Edits to a minibinder designed against the fibronectin type-III domain of human insulin receptor-related protein

Target sequence: IPGKVAWEASSKNSVLLRWLEPPDPNGLILKYEIKYRRLGEEATVLCVSRLRYAKFGGVHLALLPPGNYSARVRATSLAGNGSWTDSVAFYILGPE

Starting binder, 91 residues: SIKDSAIYILLKDLEKFLGSYKKLEKFLSSIKEYDSNGKEIPEKDLKIQRKFMKKMKKKYPNDSEIQHFLNMPAEELLYILADVFIPLKKQ

The site combines a helical stretch of the target, carrying Leu51, Arg52, Lys55 and Phe56, with strand and loop residues around Ser10 to Ser14, Leu46 to Ser49 and Val59 to Pro65. It offers positive charges, hydroxyl groups and exposed hydrophobic side chains. All structures and binding outcomes described here are computed, not measured. Each candidate is built on, and compared with, the best design so far, called the incumbent. Below, target residues are labeled as such, and all others belong to the binder.

The first candidate, p.Asp35Tyr with p.Glu40Ala, is computed to be unfavorable. Asp35, in helix 2, hydrogen-bonds to target Ser49 and forms a salt bridge with target Arg52, while the loop residue Glu40 rests on target Leu51 and pairs with target Lys55. Tyrosine and alanine only graze this surface. Removing both negative charges from a basic patch probably explains the result.

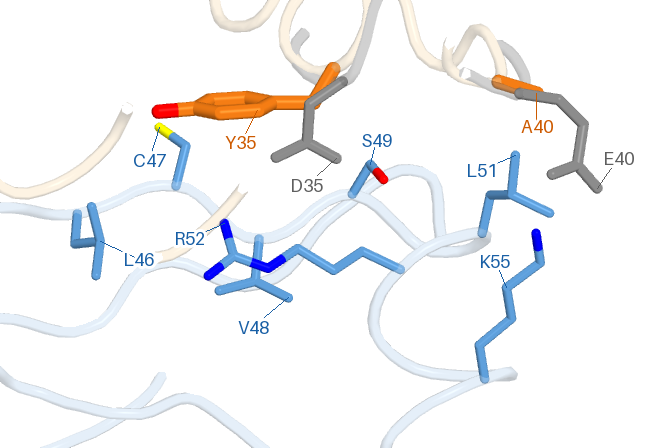
The edits p.Asp35Tyr and p.Glu40Ala near target Ser49, Leu51, Arg52 and Lys55, with old side chains gray, new ones orange and target residues blue. These views use one predicted model apiece and draw its polar contacts as dashes; the text goes by what most predictions agree on, which may be fewer bonds.

Combining p.Lys32Met with p.Asp83Tyr is computed to be strongly unfavorable, and no reliable binding pose emerges. Lys32, in helix 2, sits near the like charge of target Arg52, so a neutral replacement might seem helpful. However, Asp83 in helix 5 forms a salt bridge with that arginine and lies against target Leu46. Losing this bridge may outweigh any relief from repulsion.

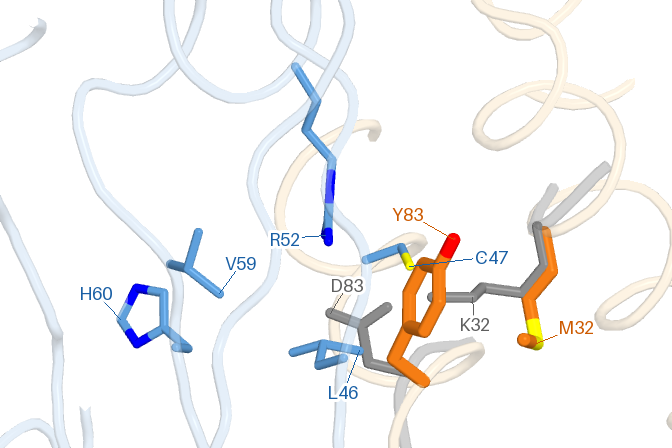
The edits p.Asp83Tyr and p.Lys32Met near target Leu46 and Arg52.

For p.Phe69Asn with p.Glu75Ile, the computed effect is strongly unfavorable, leaving the binder's placement uncertain. Phe69, in helix 4, lies against target Ser11. Glu75, in helix 5, contacts target Phe56 and pairs with target Lys55. An aromatic surface and a complementary charge disappear together, and either loss could matter.

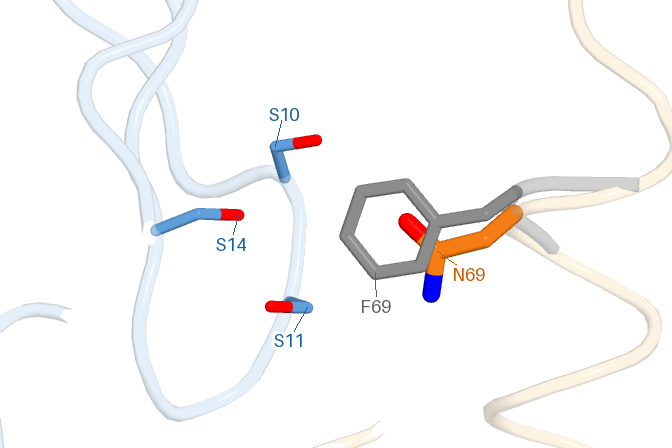
The edit p.Phe69Asn, laid onto the incumbent's pose, near target Ser10, Ser11 and Ser14.

The pair p.Glu65Asp and p.Phe69Trp is computed to be favorable. In helix 4, Glu65 lies against target Ser11 and Lys12, whereas the shorter aspartate only brushes the lysine. Trp69 settles against target Ser14, where phenylalanine met target Ser11. The larger ring may cover the strand better, although neither edit is tested alone. Glu76 loses its hydrogen bond to target His60, so not every contact improves. This candidate becomes the incumbent.

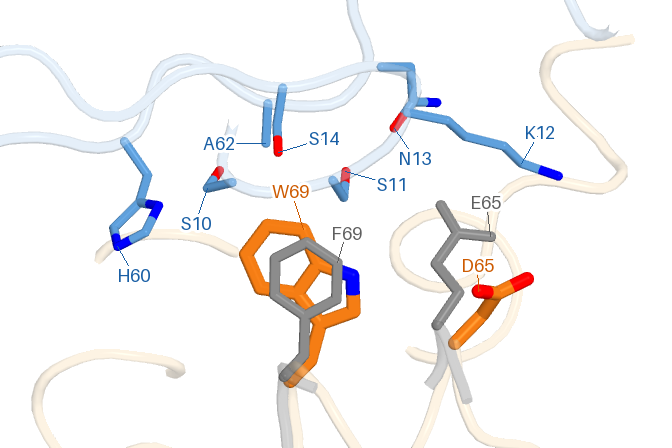
The edits p.Phe69Trp and p.Glu65Asp near target Ser11, Lys12 and Ser14.

Introducing p.Tyr8Glu and p.Val84Ala is computed to be unfavorable. Position 8, in helix 1, still touches target Leu63, but now places a charge against a hydrophobic side chain. In helix 5, Val84 spans target Ala62 and Leu63, while alanine reaches only the leucine. Ile2 also loses touch with that leucine, suggesting poorer coverage of this nonpolar patch.

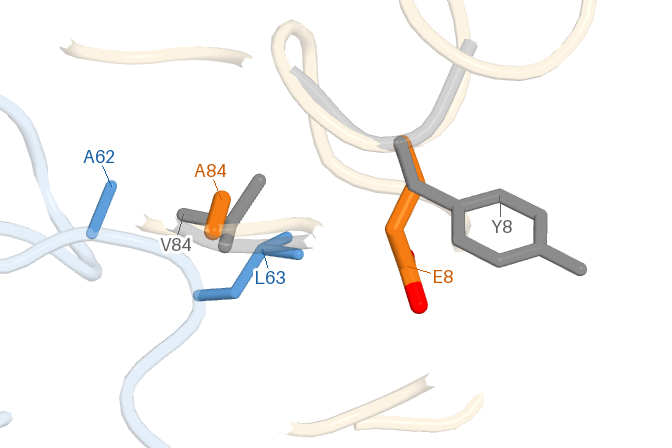
The edits p.Val84Ala and p.Tyr8Glu near target Ala62 and Leu63.

With p.Glu33Lys and p.Glu75Asp, the computed outcome is strongly unfavorable, and the complex has no dependable model. Glu33, in helix 2, makes no lasting target contact. Aspartate at position 75 preserves the charge but is a methylene shorter, which may prevent it from both pairing with target Lys55 and resting on target Phe56.

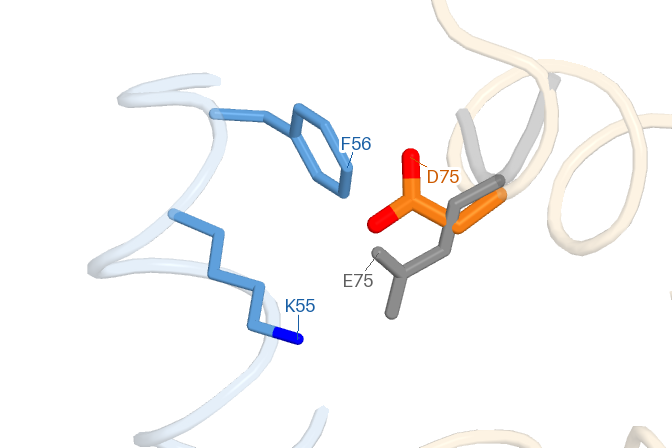
The edit p.Glu75Asp, laid onto the incumbent's pose, near target Lys55 and Phe56.

The candidate carrying p.Lys39Glu and p.Glu75Leu is computed to be strongly unfavorable and cannot be placed reliably. Lys39, in a loop, only skims target Leu51. Leucine at position 75 could suit target Phe56 but cannot form the salt bridge with target Lys55. Results with isoleucine, aspartate and leucine are consistent with a need for both length and charge here, though each comes with another edit.

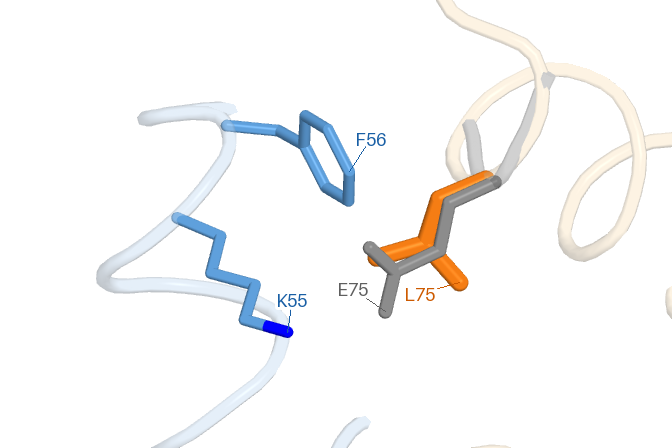
The edit p.Glu75Leu, laid onto the incumbent's pose, near target Lys55 and Phe56.

Together, p.Glu40Leu and p.Asp65Gln are computed to be strongly unfavorable, again without a trustworthy pose. Leucine might match target Leu51, but it gives up the ion pair between Glu40 and target Lys55. Glutamine removes the negative charge beside target Lys12. Both edits plausibly weaken attraction to the target's lysines.

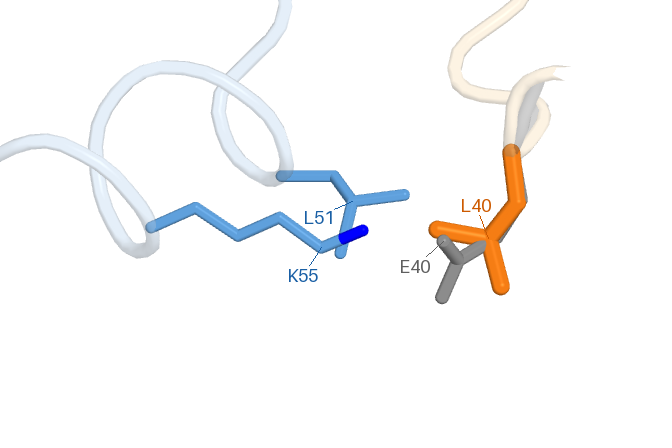
The edit p.Glu40Leu, laid onto the incumbent's pose, near target Leu51 and Lys55.

The edits p.Lys32Ala and p.Ile80Tyr are computed to be strongly unfavorable. Alanine removes the like charge near target Arg52. Ile80, in helix 5, rests on target His60, and tyrosine extends the contact to target Val59. Trp69 also gains contact with target His60, while Pro73 leaves target Phe56. The contacts do not readily explain so large a penalty, but the bulky ring may disturb how helix 5 sits.

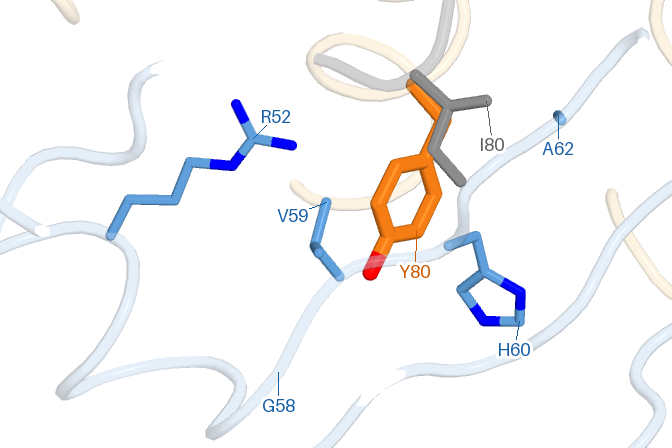
The edit p.Ile80Tyr near target Val59 and His60.

Pairing p.Asp35Ala with p.Tyr79Phe gives a strongly unfavorable computed result. Phe79, in helix 5, retains tyrosine's packing against target Arg52 and Phe56. Ala35, in contrast, loses the hydrogen bonds to target Ser49, including its backbone, and the salt bridge with target Arg52. That loss is the likelier cause, and a new bridge between Asp65 and target Lys12 does not compensate.

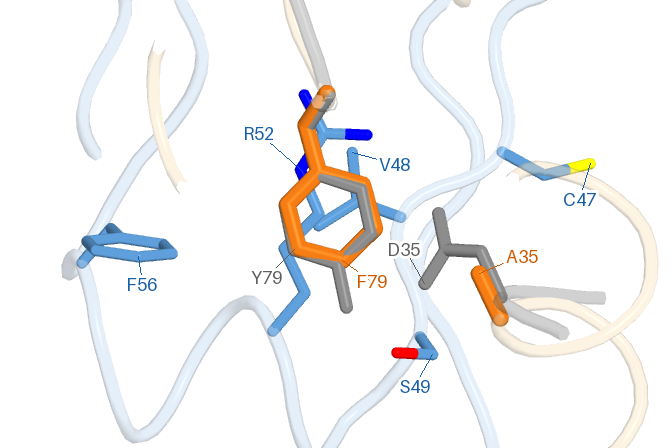
The edits p.Asp35Ala and p.Tyr79Phe near target Ser49, Arg52 and Phe56.

When p.Pro73Tyr accompanies p.Tyr79Asp, the computed effect is strongly unfavorable and the pose is unresolved. The loop residue Pro73 and the ring of Tyr79 both lie against target Phe56. Replacing them removes a backbone constraint just before helix 5 and a broad aromatic contact, which may undo the fit around that phenylalanine.

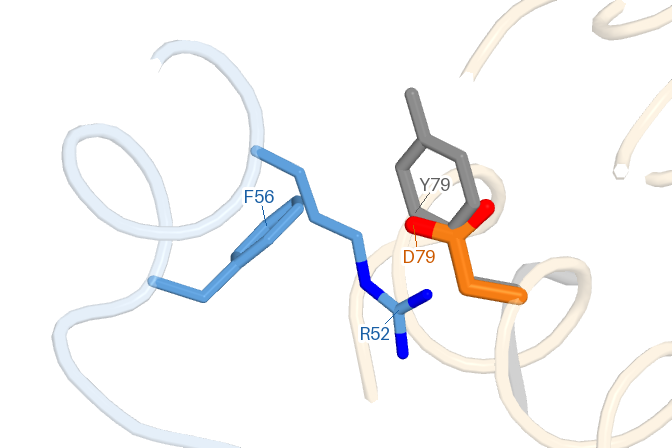
The edit p.Tyr79Asp, laid onto the incumbent's pose, near target Arg52 and Phe56.

The combination of p.Asp35Pro and p.Pro73Ala is computed to be strongly unfavorable, with no credible bound arrangement. Proline cannot reproduce the polar bonds from Asp35 to target Ser49 and Arg52, and may distort helix 2. Alanine at position 73 removes the ring that meets target Phe56. These effects cannot be separated.

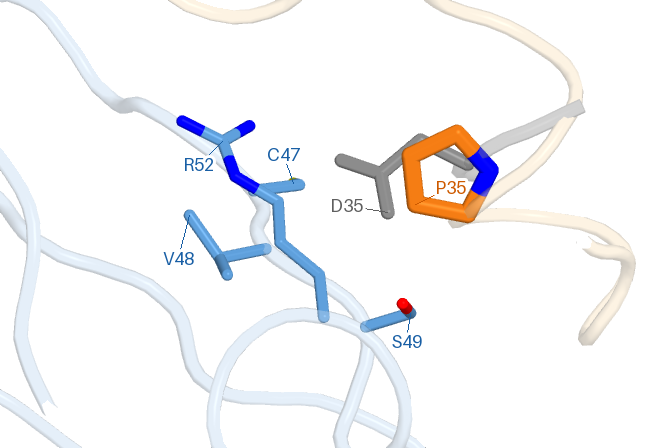
The edit p.Asp35Pro, laid onto the incumbent's pose, near target Ser49 and Arg52.

Making p.Glu40Arg and p.Glu76Asp is computed to be strongly unfavorable. Arg40 still lies on target Leu51, but the salt bridge to target Lys55 is gone and the charge is reversed. Asp76, in helix 5, maintains contact with target Phe56, although Pro73 loses it. The pattern suggests that packing at position 40 cannot substitute for a complementary charge.

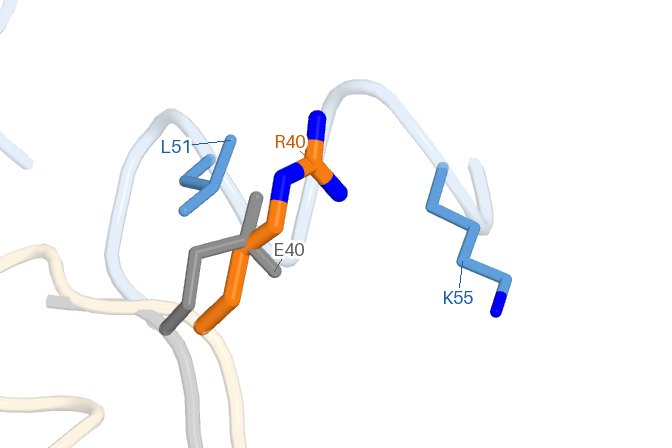
The edit p.Glu40Arg near target Leu51 and Lys55.

The candidate with p.Ala6Gly and p.Ile80Val is computed to be favorable. Position 6, in helix 1, has no persistent target contact before or after, and the smaller Val80 still rests on target His60. Elsewhere, Ser5 meets target Asn13, and Asp65 hydrogen-bonds to target Ser11 and the backbone of target Lys12, while His68 loses its bond to the backbone of target Ser10. Trimming these side chains may let the binder settle differently, though neither edit can be credited alone. Both are carried forward in the new incumbent.

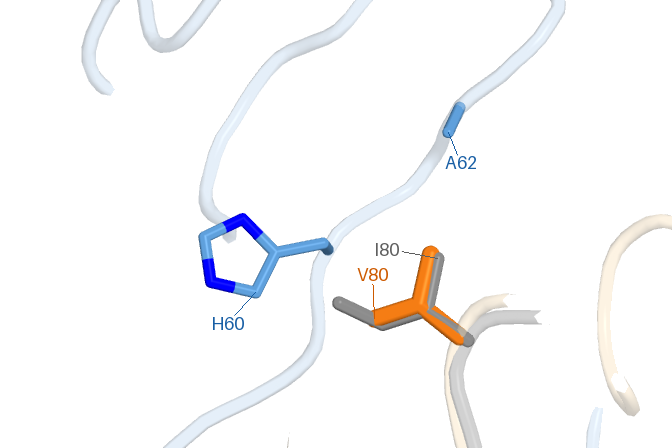
The edit p.Ile80Val near target His60 and Ala62.

For p.Ile2Trp with p.Asp4Asn, both in the N-terminal loop, the computed outcome is strongly unfavorable. Tryptophan touches target Leu63 and Pro65, as isoleucine does. Asn4 loses aspartate's marginal contact with target Lys12, and Ser5 leaves target Asn13. Extra bulk or lost charge may shift the loop, but these modest contact changes do not account for the size of the effect.

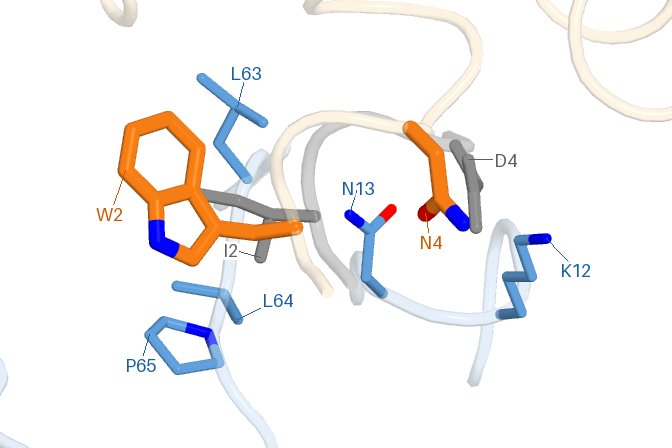
The edits p.Ile2Trp and p.Asp4Asn near target Lys12, Asn13, Leu63 and Pro65.

The pair p.Ser29Thr and p.Met72Lys is computed to be essentially neutral, and the incumbent stays. Position 29, in helix 2, remains out of steady contact. Lysine at loop position 72 lies on target His60 as methionine does, perhaps because its long aliphatic stem offers a similar surface.

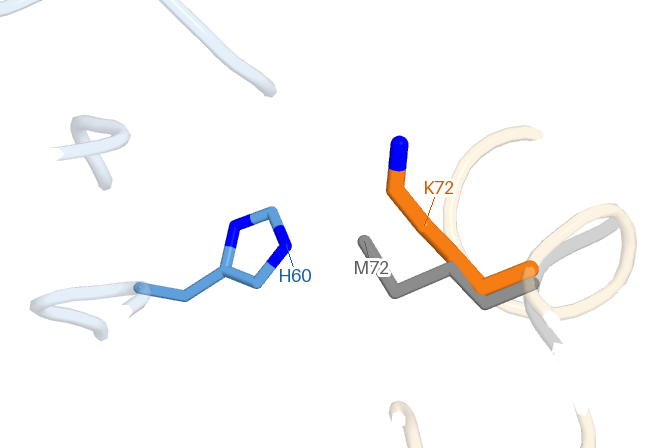
The edit p.Met72Lys near target His60.

With p.Ile2Leu and p.Glu33Lys, predicted binding is about unchanged, so neither edit is retained. Leucine preserves the contacts with target Leu63 and Pro65 and reaches target Asn13, which Ser5 no longer touches. Lys33 makes no steady contact. Its apparent tolerance here suggests that p.Glu75Asp was the damaging edit in their earlier pairing.

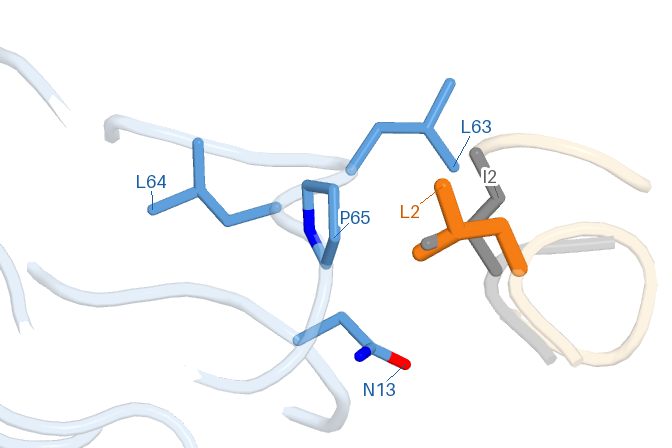
The edit p.Ile2Leu near target Asn13, Leu63 and Pro65.

Applying p.Ser1Val and p.Lys39Leu is computed to be strongly unfavorable, and no stable prediction of the pose results. Ser1 only grazes target Lys12 and Asn13, and Lys39 only grazes target Leu51. Such slight contacts do not explain the result, so a change in the binder's own loops is possible.

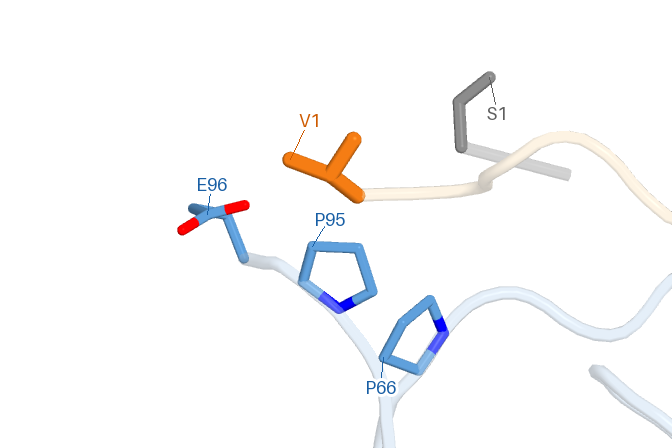
The edit p.Ser1Val, laid onto the incumbent's pose, near target Pro66, Pro95 and Glu96.

The edits p.Glu76Leu and p.Tyr79Asp are computed to be strongly unfavorable. Leu76 stays against target Phe56 but loses the hydrogen bond to target His60 that Glu76 makes in this incumbent. Asp79 gains a salt bridge with target Arg52 while giving up tyrosine's packing on it and on target Phe56. Glu40 also slips off target Leu51. An added ion pair apparently cannot repay these losses.

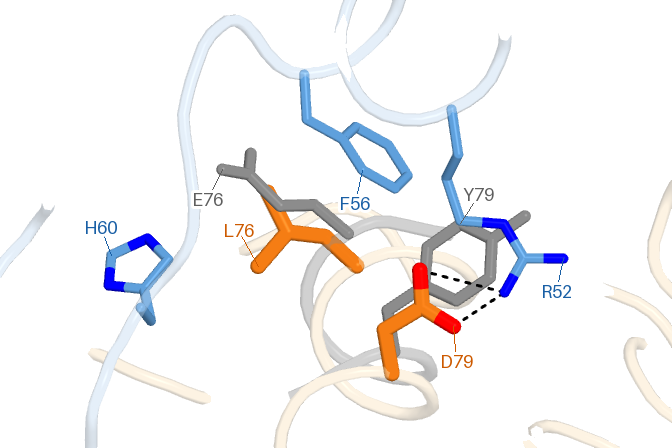
The edits p.Glu76Leu and p.Tyr79Asp near target Arg52, Phe56 and His60.

The best design overall carries p.Ala6Gly, p.Glu65Asp, p.Phe69Trp and p.Ile80Val. It is computed to be far more favorable than the start, with a well-defined predicted interface in which Trp69 spans target Ser11, Ser14, His60 and Ala62.

Final binder: SIKDSGIYILLKDLEKFLGSYKKLEKFLSSIKEYDSNGKEIPEKDLKIQRKFMKKMKKKYPNDSDIQHWLNMPAEELLYVLADVFIPLKKQ

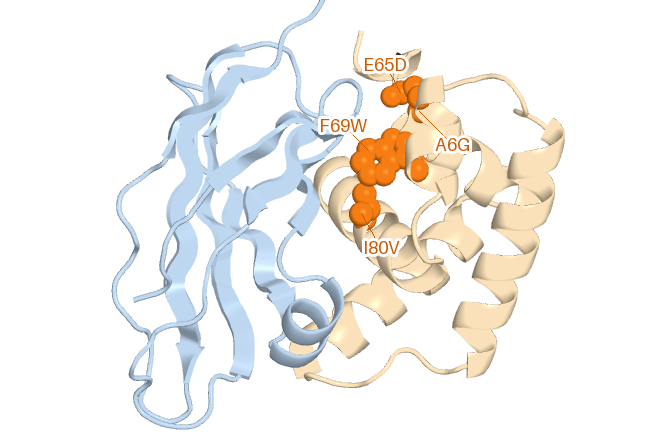
The whole final complex, with the target pale blue, the binder pale orange and side chains that differ from the start as orange spheres.

The predictions favor a binder that meets this target's basic patch with well-placed acids: Asp35 for target Ser49 and Arg52, Asp83 for target Arg52, and Glu40 and Glu75 for target Lys55. Around target Phe56, they favor Pro73, an aromatic ring at position 79 and Glu76, which also hydrogen-bonds to target His60. Near target Ser10 to Ser14, the preferred design uses polar Asp65 and His68 beside the large ring of Trp69. It places compact Val80 on target His60, in company with Gly6 in helix 1, and covers target Leu63 with Ile2, Ile7, Tyr8, Val84 and Leu88. Position 72 appears to accept either methionine or lysine, and position 2 either isoleucine or leucine.

The predictions disfavor neutralizing or reversing the acids at the basic patch, shortening Glu75, replacing the ring at position 79 with a charge, putting bulky aromatics at positions 2 or 80, and making the cover over target Leu63 smaller or more polar. Because every candidate changes two residues, these preferences are inferences from paired edits.